# Side-chain changes in a minibinder against L-dopachrome isomerase

This site on L-dopachrome isomerase, from the Terrabacteria group, is built mostly of loops in which aromatic rings lie among polar side chains and exposed backbone. A binder has to cover the greasy surfaces while leaving the polar groups with partners, either its own or water. All structures and binding outcomes here are computed predictions, not measurements.

Target sequence: MPVIHTHVSVKTTKEQREALKSIYGQAITAVPGKSESWLMCPFEDEMPIYFAGDDAPAAYIEVNVFGNKVDRSAWEKLTAEIMQGLHDVLGINEDRTYIRYTATLDWGWNGSNF

Starting binder, 70 residues: SLTVEEYKEMIKKMTPKEIPRTITSLHSKLKARTITPDDEVYLEGFVQSDDGDAAALAALILRKLDEQRQ

At the start, the binder's helix 2 lies against the target's Ser37, Trp38, Trp109 and Asn110, while helix 4 meets the target's Met1, Gly33, Lys34, Phe114 and both of those tryptophans. Each design makes one change to the best design so far.

## P16F

Consider P16F: relative to the starting binder, predicted affinity is raised. Pro16, in a binder loop, offers only a backbone hydrogen bond to the target's Ser37. Phe16 keeps that bond and also rests against the target's Glu36 and Ser37. The added coverage probably outweighs losses along helix 2, where Ile23 and Thr24 leave the target's Trp109 and His27 loses its hydrogen bond to the target's Ser112. The change is carried forward.

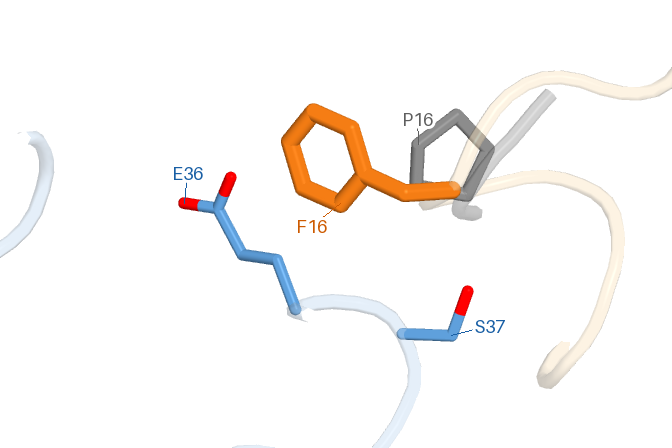
P16F beside the target's Glu36 and Ser37, with the old side chain gray, the new one orange and target residues blue. The close-ups each come from a single predicted structure, whose polar contacts are dashed; only those that persist from model to model count as bonds in the text.

## H27R

H27R, compared with the best design so far, is predicted to preserve affinity. His27 in helix 2 lies against the target's Trp109 and Asn110 and hydrogen-bonds to the latter. Arginine covers the same pair and bonds to that asparagine's backbone instead, apparently an even exchange. His27 stays.

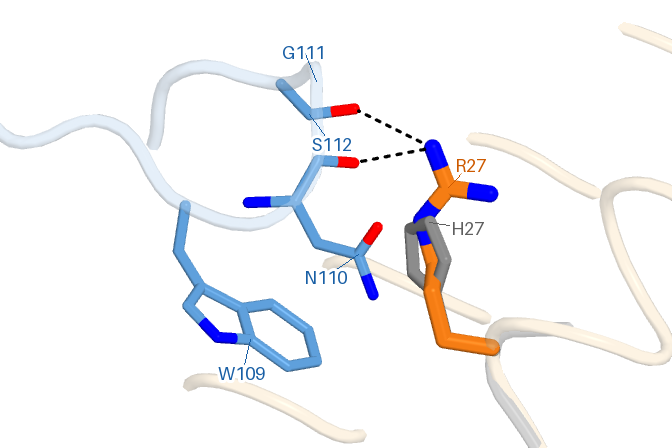
H27R with the target's Trp109, Asn110, Gly111 and Ser112.

## D53A

The binder takes the change D53A, and the predicted outcome is a large decline in binding. Asp53 in helix 4 nestles among the target's Met1, Lys34 and Trp38, forming a salt bridge with the lysine and a hydrogen bond to the methionine's backbone. Its own backbone bonds to that of the target's Gly33. The alanine design cannot be placed reliably, so its contacts are unknown, but the missing carboxylate likely serves as an anchor. Asp53 is retained.

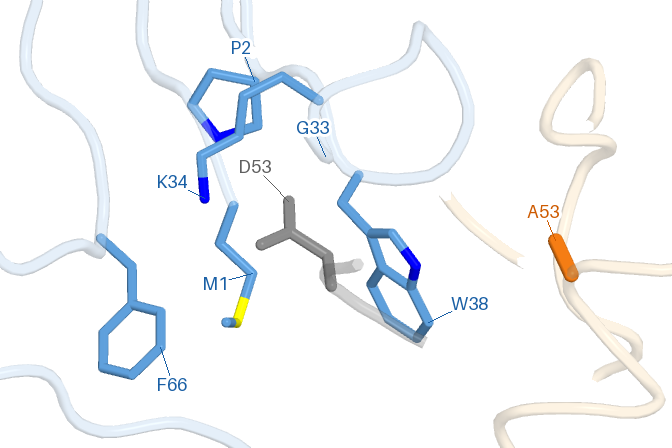
D53A laid onto the earlier design's pose, among the target's Met1, Pro2, Gly33, Lys34, Trp38 and Phe66.

## D51N

With D51N, modelled affinity is neither raised nor lowered. Asp51, in a binder loop, only grazes the target's Gly33, Ser35, Ser37 and Trp38, and asparagine grazes just the first two. A negative charge seems to matter little in so loose a contact, and the change is not kept.

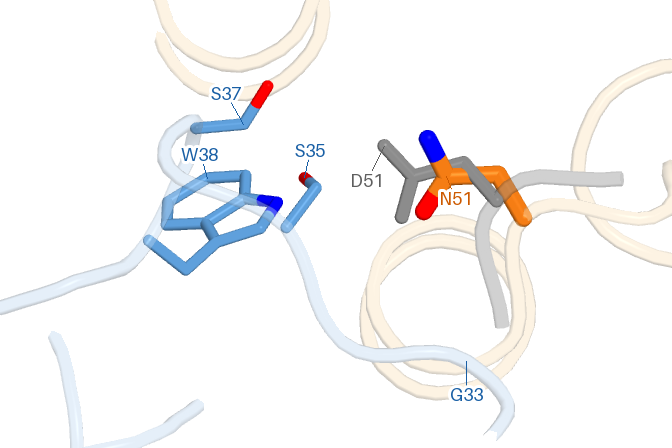
D51N near the target's Gly33, Ser35, Ser37 and Trp38.

## H27F

H27F is expected to leave affinity about level with the best design so far. Phenylalanine still covers the target's Trp109 and Asn110 but cannot make histidine's hydrogen bond. This suggests that the bond is dispensable when a flat ring fills the space. The binder keeps His27.

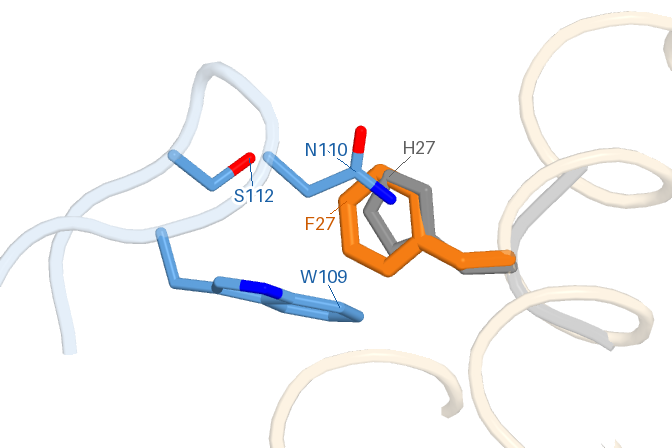
H27F with the target's Trp109, Asn110 and Ser112.

## A54V

The change A54V brings a decline in predicted binding. At this helix 4 position, both alanine and valine make only faint contact with the target's Trp38. The binder's Asp53, however, loses its contact with that ring, while its Asp51 gains a hydrogen bond to the target's Ser35. A branched, nonpolar group may disturb the neighbouring Asp53 without adding useful contact itself. The change is dropped.

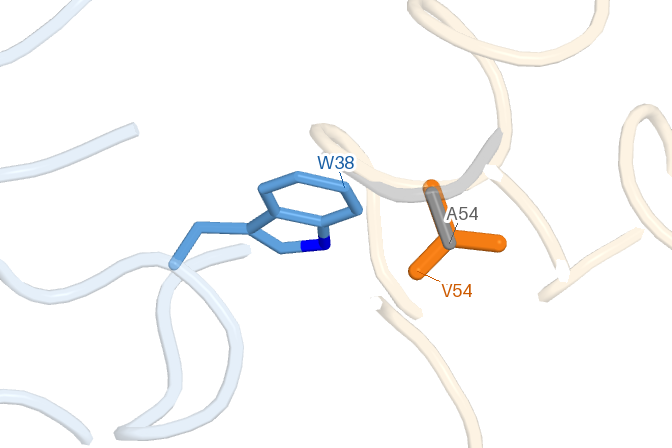
A54V beside the target's Trp38.

## L60W

Consider L60W: computed affinity is about the same as in the best design so far. Leu60 in helix 4 leans on the target's Phe114, and tryptophan reaches the target's Ser112 as well. The binder's Ile23, Thr24 and His27 recover the contacts lost with P16F, but its Lys31 loses a hydrogen bond to the target's Asn110. There appears to be room for the larger ring but no net benefit, so Leu60 stays.

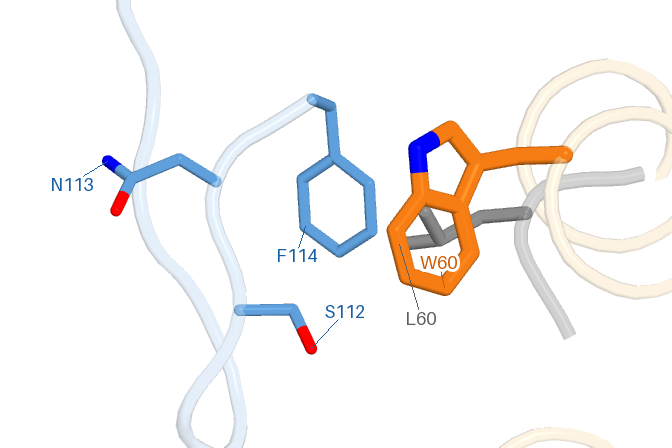
L60W with the target's Ser112, Asn113 and Phe114.

## P20V

P20V is predicted to reduce affinity. Pro20 in helix 2 sits against the target's Ser37 and Trp38, as does valine. The binder's Phe16 loses its backbone hydrogen bond to that serine, although Thr24, His27 and Lys31 farther along the helix gain contacts with the target's Trp109, Ser112 and Asn110, respectively. Proline's rigid ring may set the local shape that holds the preceding loop in place. Pro20 is retained.

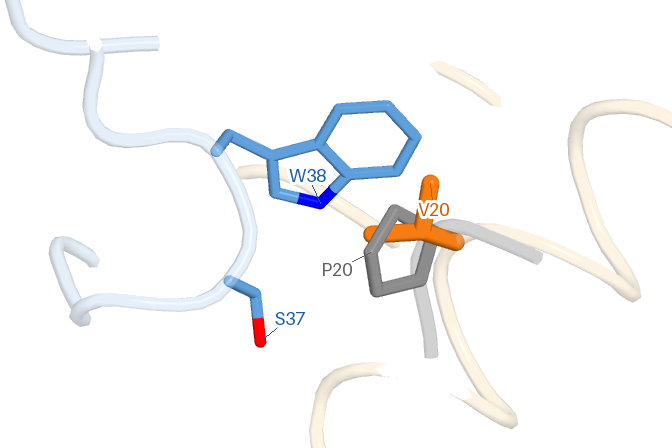
P20V beside the target's Ser37 and Trp38.

## F16Y

The binder takes F16Y, and predicted binding is essentially unchanged. Tyrosine keeps the contacts with the target's Glu36 and Ser37, including the backbone hydrogen bond. Its hydroxyl finds no partner on the target, so the shared aromatic ring is probably what counts. Phe16 stays.

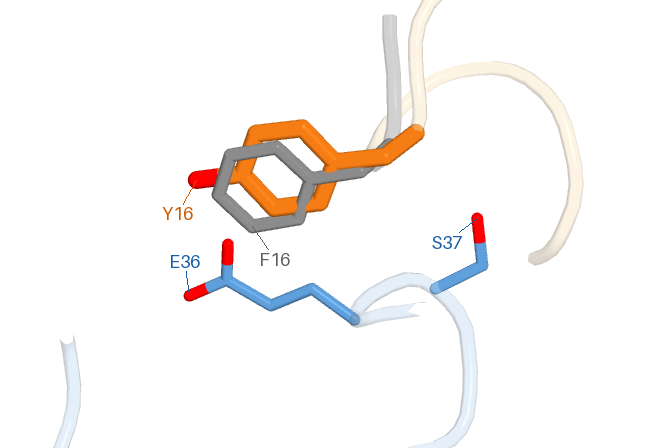
F16Y with the target's Glu36 and Ser37.

## H27I

With H27I, modelled affinity is lowered relative to the best design so far. Isoleucine touches the target's Trp109 but no longer meets its Asn110, which histidine, arginine and phenylalanine all reach. Contacts also shift elsewhere: among other gains and losses, the binder's Lys31 loses its bond to that asparagine, its Leu60 leaves the target's Phe114, and its Ile19 and Asp51 engage the target's Trp38. A side chain that branches near the backbone seems unable to span this patch. The change is discarded.

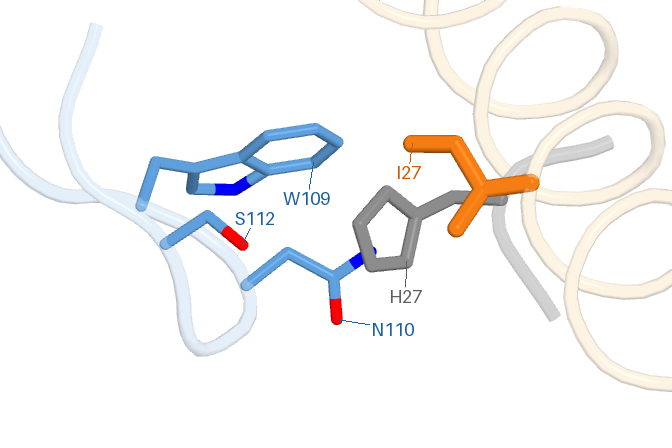
H27I with the target's Trp109, Asn110 and Ser112.

## L57G

L57G, compared with the best design so far, is expected to weaken binding. Leu57 in helix 4 fills a hydrophobic patch formed by the target's Met1, Trp38, Trp109 and Phe114, whereas glycine only brushes the last of these. The binder's Ala56 now meets that phenylalanine, but evidently cannot replace the missing side chain. Glycine may also loosen the helix. The change is not kept.

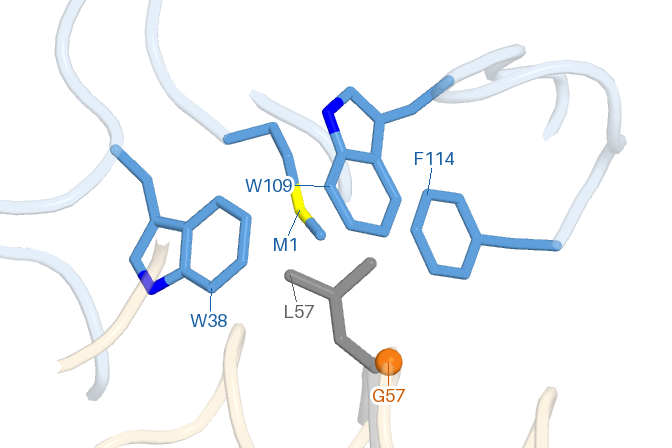
L57G among the target's Met1, Trp38, Trp109 and Phe114.

## P20A

For the change P20A, the predicted outcome is a steep decline in binding. Proline rests on the target's Ser37 and Trp38, but the alanine design yields no dependable arrangement from which to read contacts. Since valine does less harm, both nonpolar bulk and proline's particular geometry may matter, with alanine supplying too little of either. Pro20 stays.

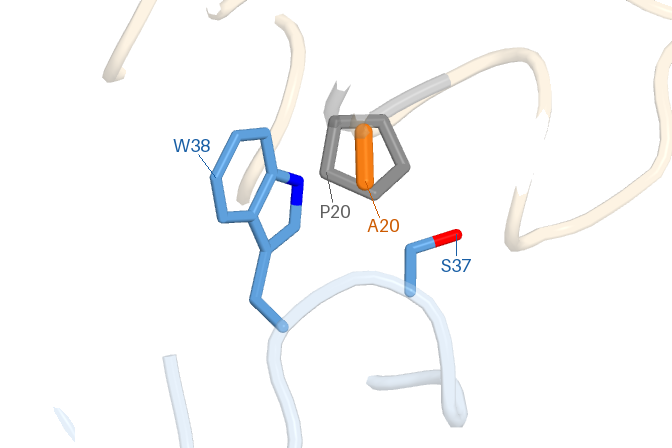
P20A laid onto the earlier design's pose, beside the target's Ser37 and Trp38.

## L60V

Consider L60V: predicted affinity is lowered. Valine still meets the target's Phe114, and the binder's Ile19 and Ile23 gain contacts with the target's Trp38 and Trp109, respectively. The binder's Asp53, though, loses its backbone bond to the target's Gly33. As leucine and tryptophan both serve here, the shorter valine may reach its partner only by shifting helix 4. Leu60 is retained.

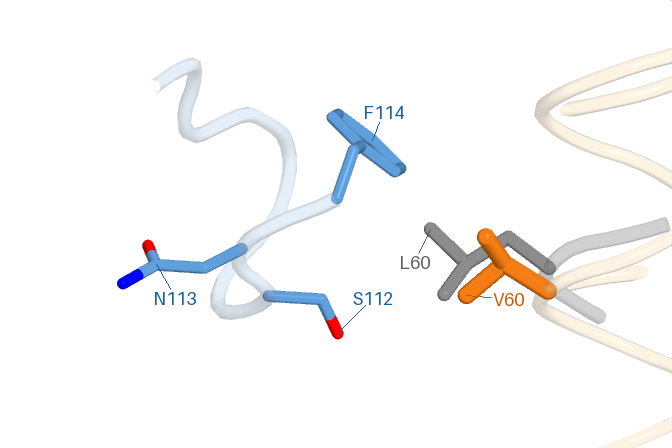
L60V with the target's Ser112, Asn113 and Phe114.

## L57I

L57I is predicted to enhance affinity over the best design so far. Isoleucine contacts the target's Met1, Trp38, Trp109 and Phe114 just as leucine does, and the binder's Ile19 gains contact with the target's Trp38. The contacts do not fully explain the gain, though the different branching may fit this patch more closely. The change is carried forward alongside P16F.

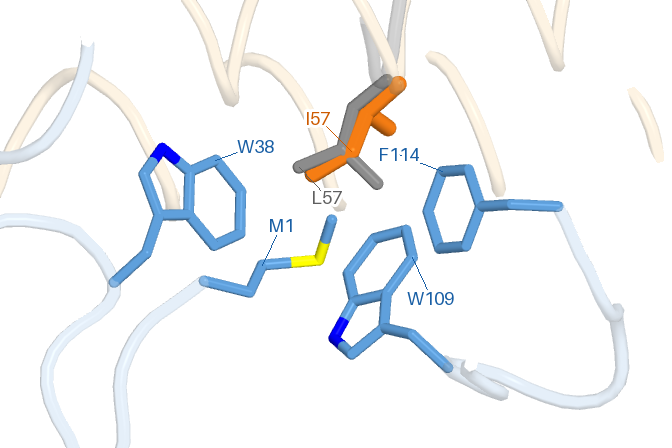
L57I among the target's Met1, Trp38, Trp109 and Phe114.

## A54S

The binder takes A54S, and the computed outcome is an improvement in binding. Where alanine scarcely reaches the target's Trp38, serine forms a hydrogen bond with it, presumably through the indole NH. The binder's Ile19 loses its contact with that ring. Together with the valine result, this suggests that the position suits a small polar group more than added hydrophobic bulk. The change joins P16F and L57I.

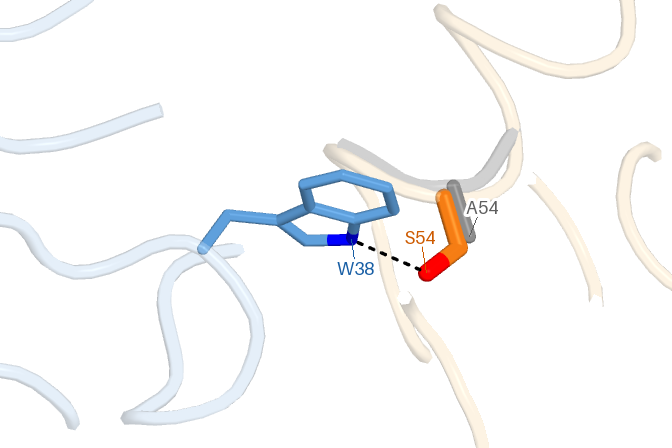
A54S beside the target's Trp38.

## I19V

With I19V, predicted affinity is neither raised nor lowered. Ile19 in helix 2 now lies against the target's Ser37, and valine does the same with one carbon fewer. That carbon seems to contribute little, and Ile19 stays.

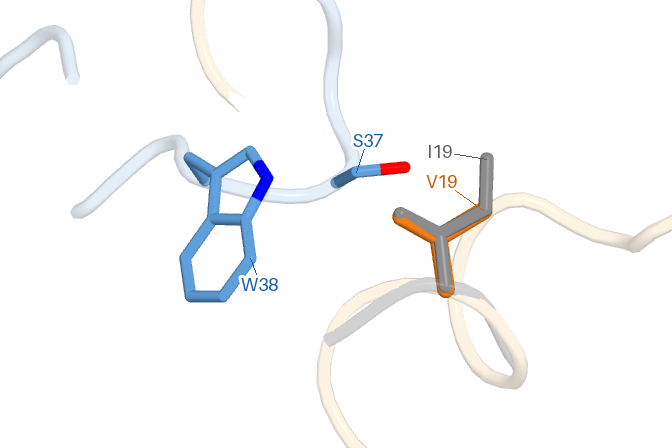
I19V near the target's Ser37 and Trp38.

## K13G

K13G is expected to preserve the affinity of the best design so far. Neither lysine nor glycine at this helix 1 position makes lasting contact with the target, which probably explains the tolerance. The change is not adopted.

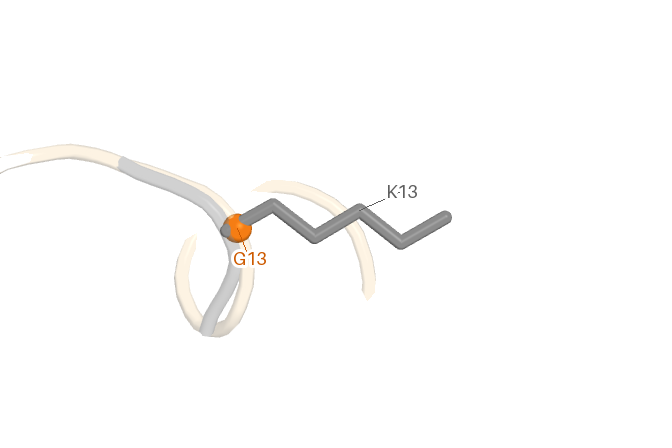
K13G, with no target residue close enough to be drawn.

## P16F, L57I and A54S together

The best design overall carries P16F, L57I and A54S. It is predicted to bind far better than the starting binder, and its interface is modelled with confidence.

Final sequence: SLTVEEYKEMIKKMTFKEIPRTITSLHSKLKARTITPDDEVYLEGFVQSDDGDSAAIAALILRKLDEQRQ

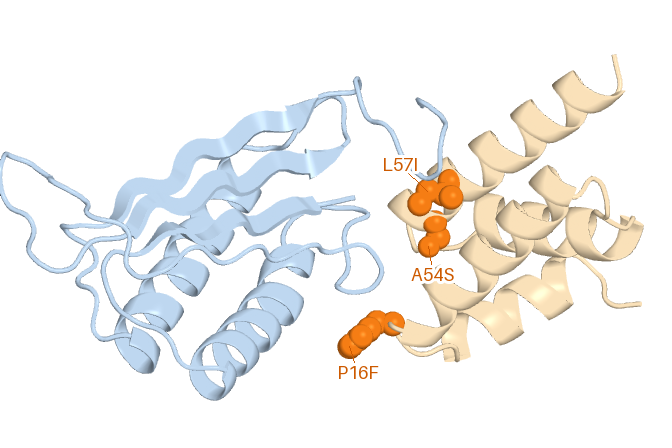
The whole final complex, with the target pale blue, the binder pale orange and the side chains that differ from the start as orange spheres.

## What this target wants from a binder

On the binder's helix 4, the predictions favor aspartate at 53 to pair with the target's Lys34 and Met1 backbone, and serine at 54 to hydrogen-bond with the target's Trp38. Position 57 calls for a hydrophobic side chain, with isoleucine ahead of leucine, among the target's Met1, Trp38, Trp109 and Phe114. Leucine or tryptophan serves at 60, against that phenylalanine.

Elsewhere on the binder, they favor an aromatic ring at 16 against the target's Glu36 and Ser37, and proline at 20 against the target's Ser37 and Trp38. Position 27 does best with a side chain that spans the target's Trp109 and Asn110, as histidine, arginine and phenylalanine do. The changes tried at binder positions 13, 19 and 51 make little difference.

The predictions most strongly disfavor alanine at binder positions 20 and 53. They also argue against glycine at 57, isoleucine at 27, and valine at 20, 54 or 60.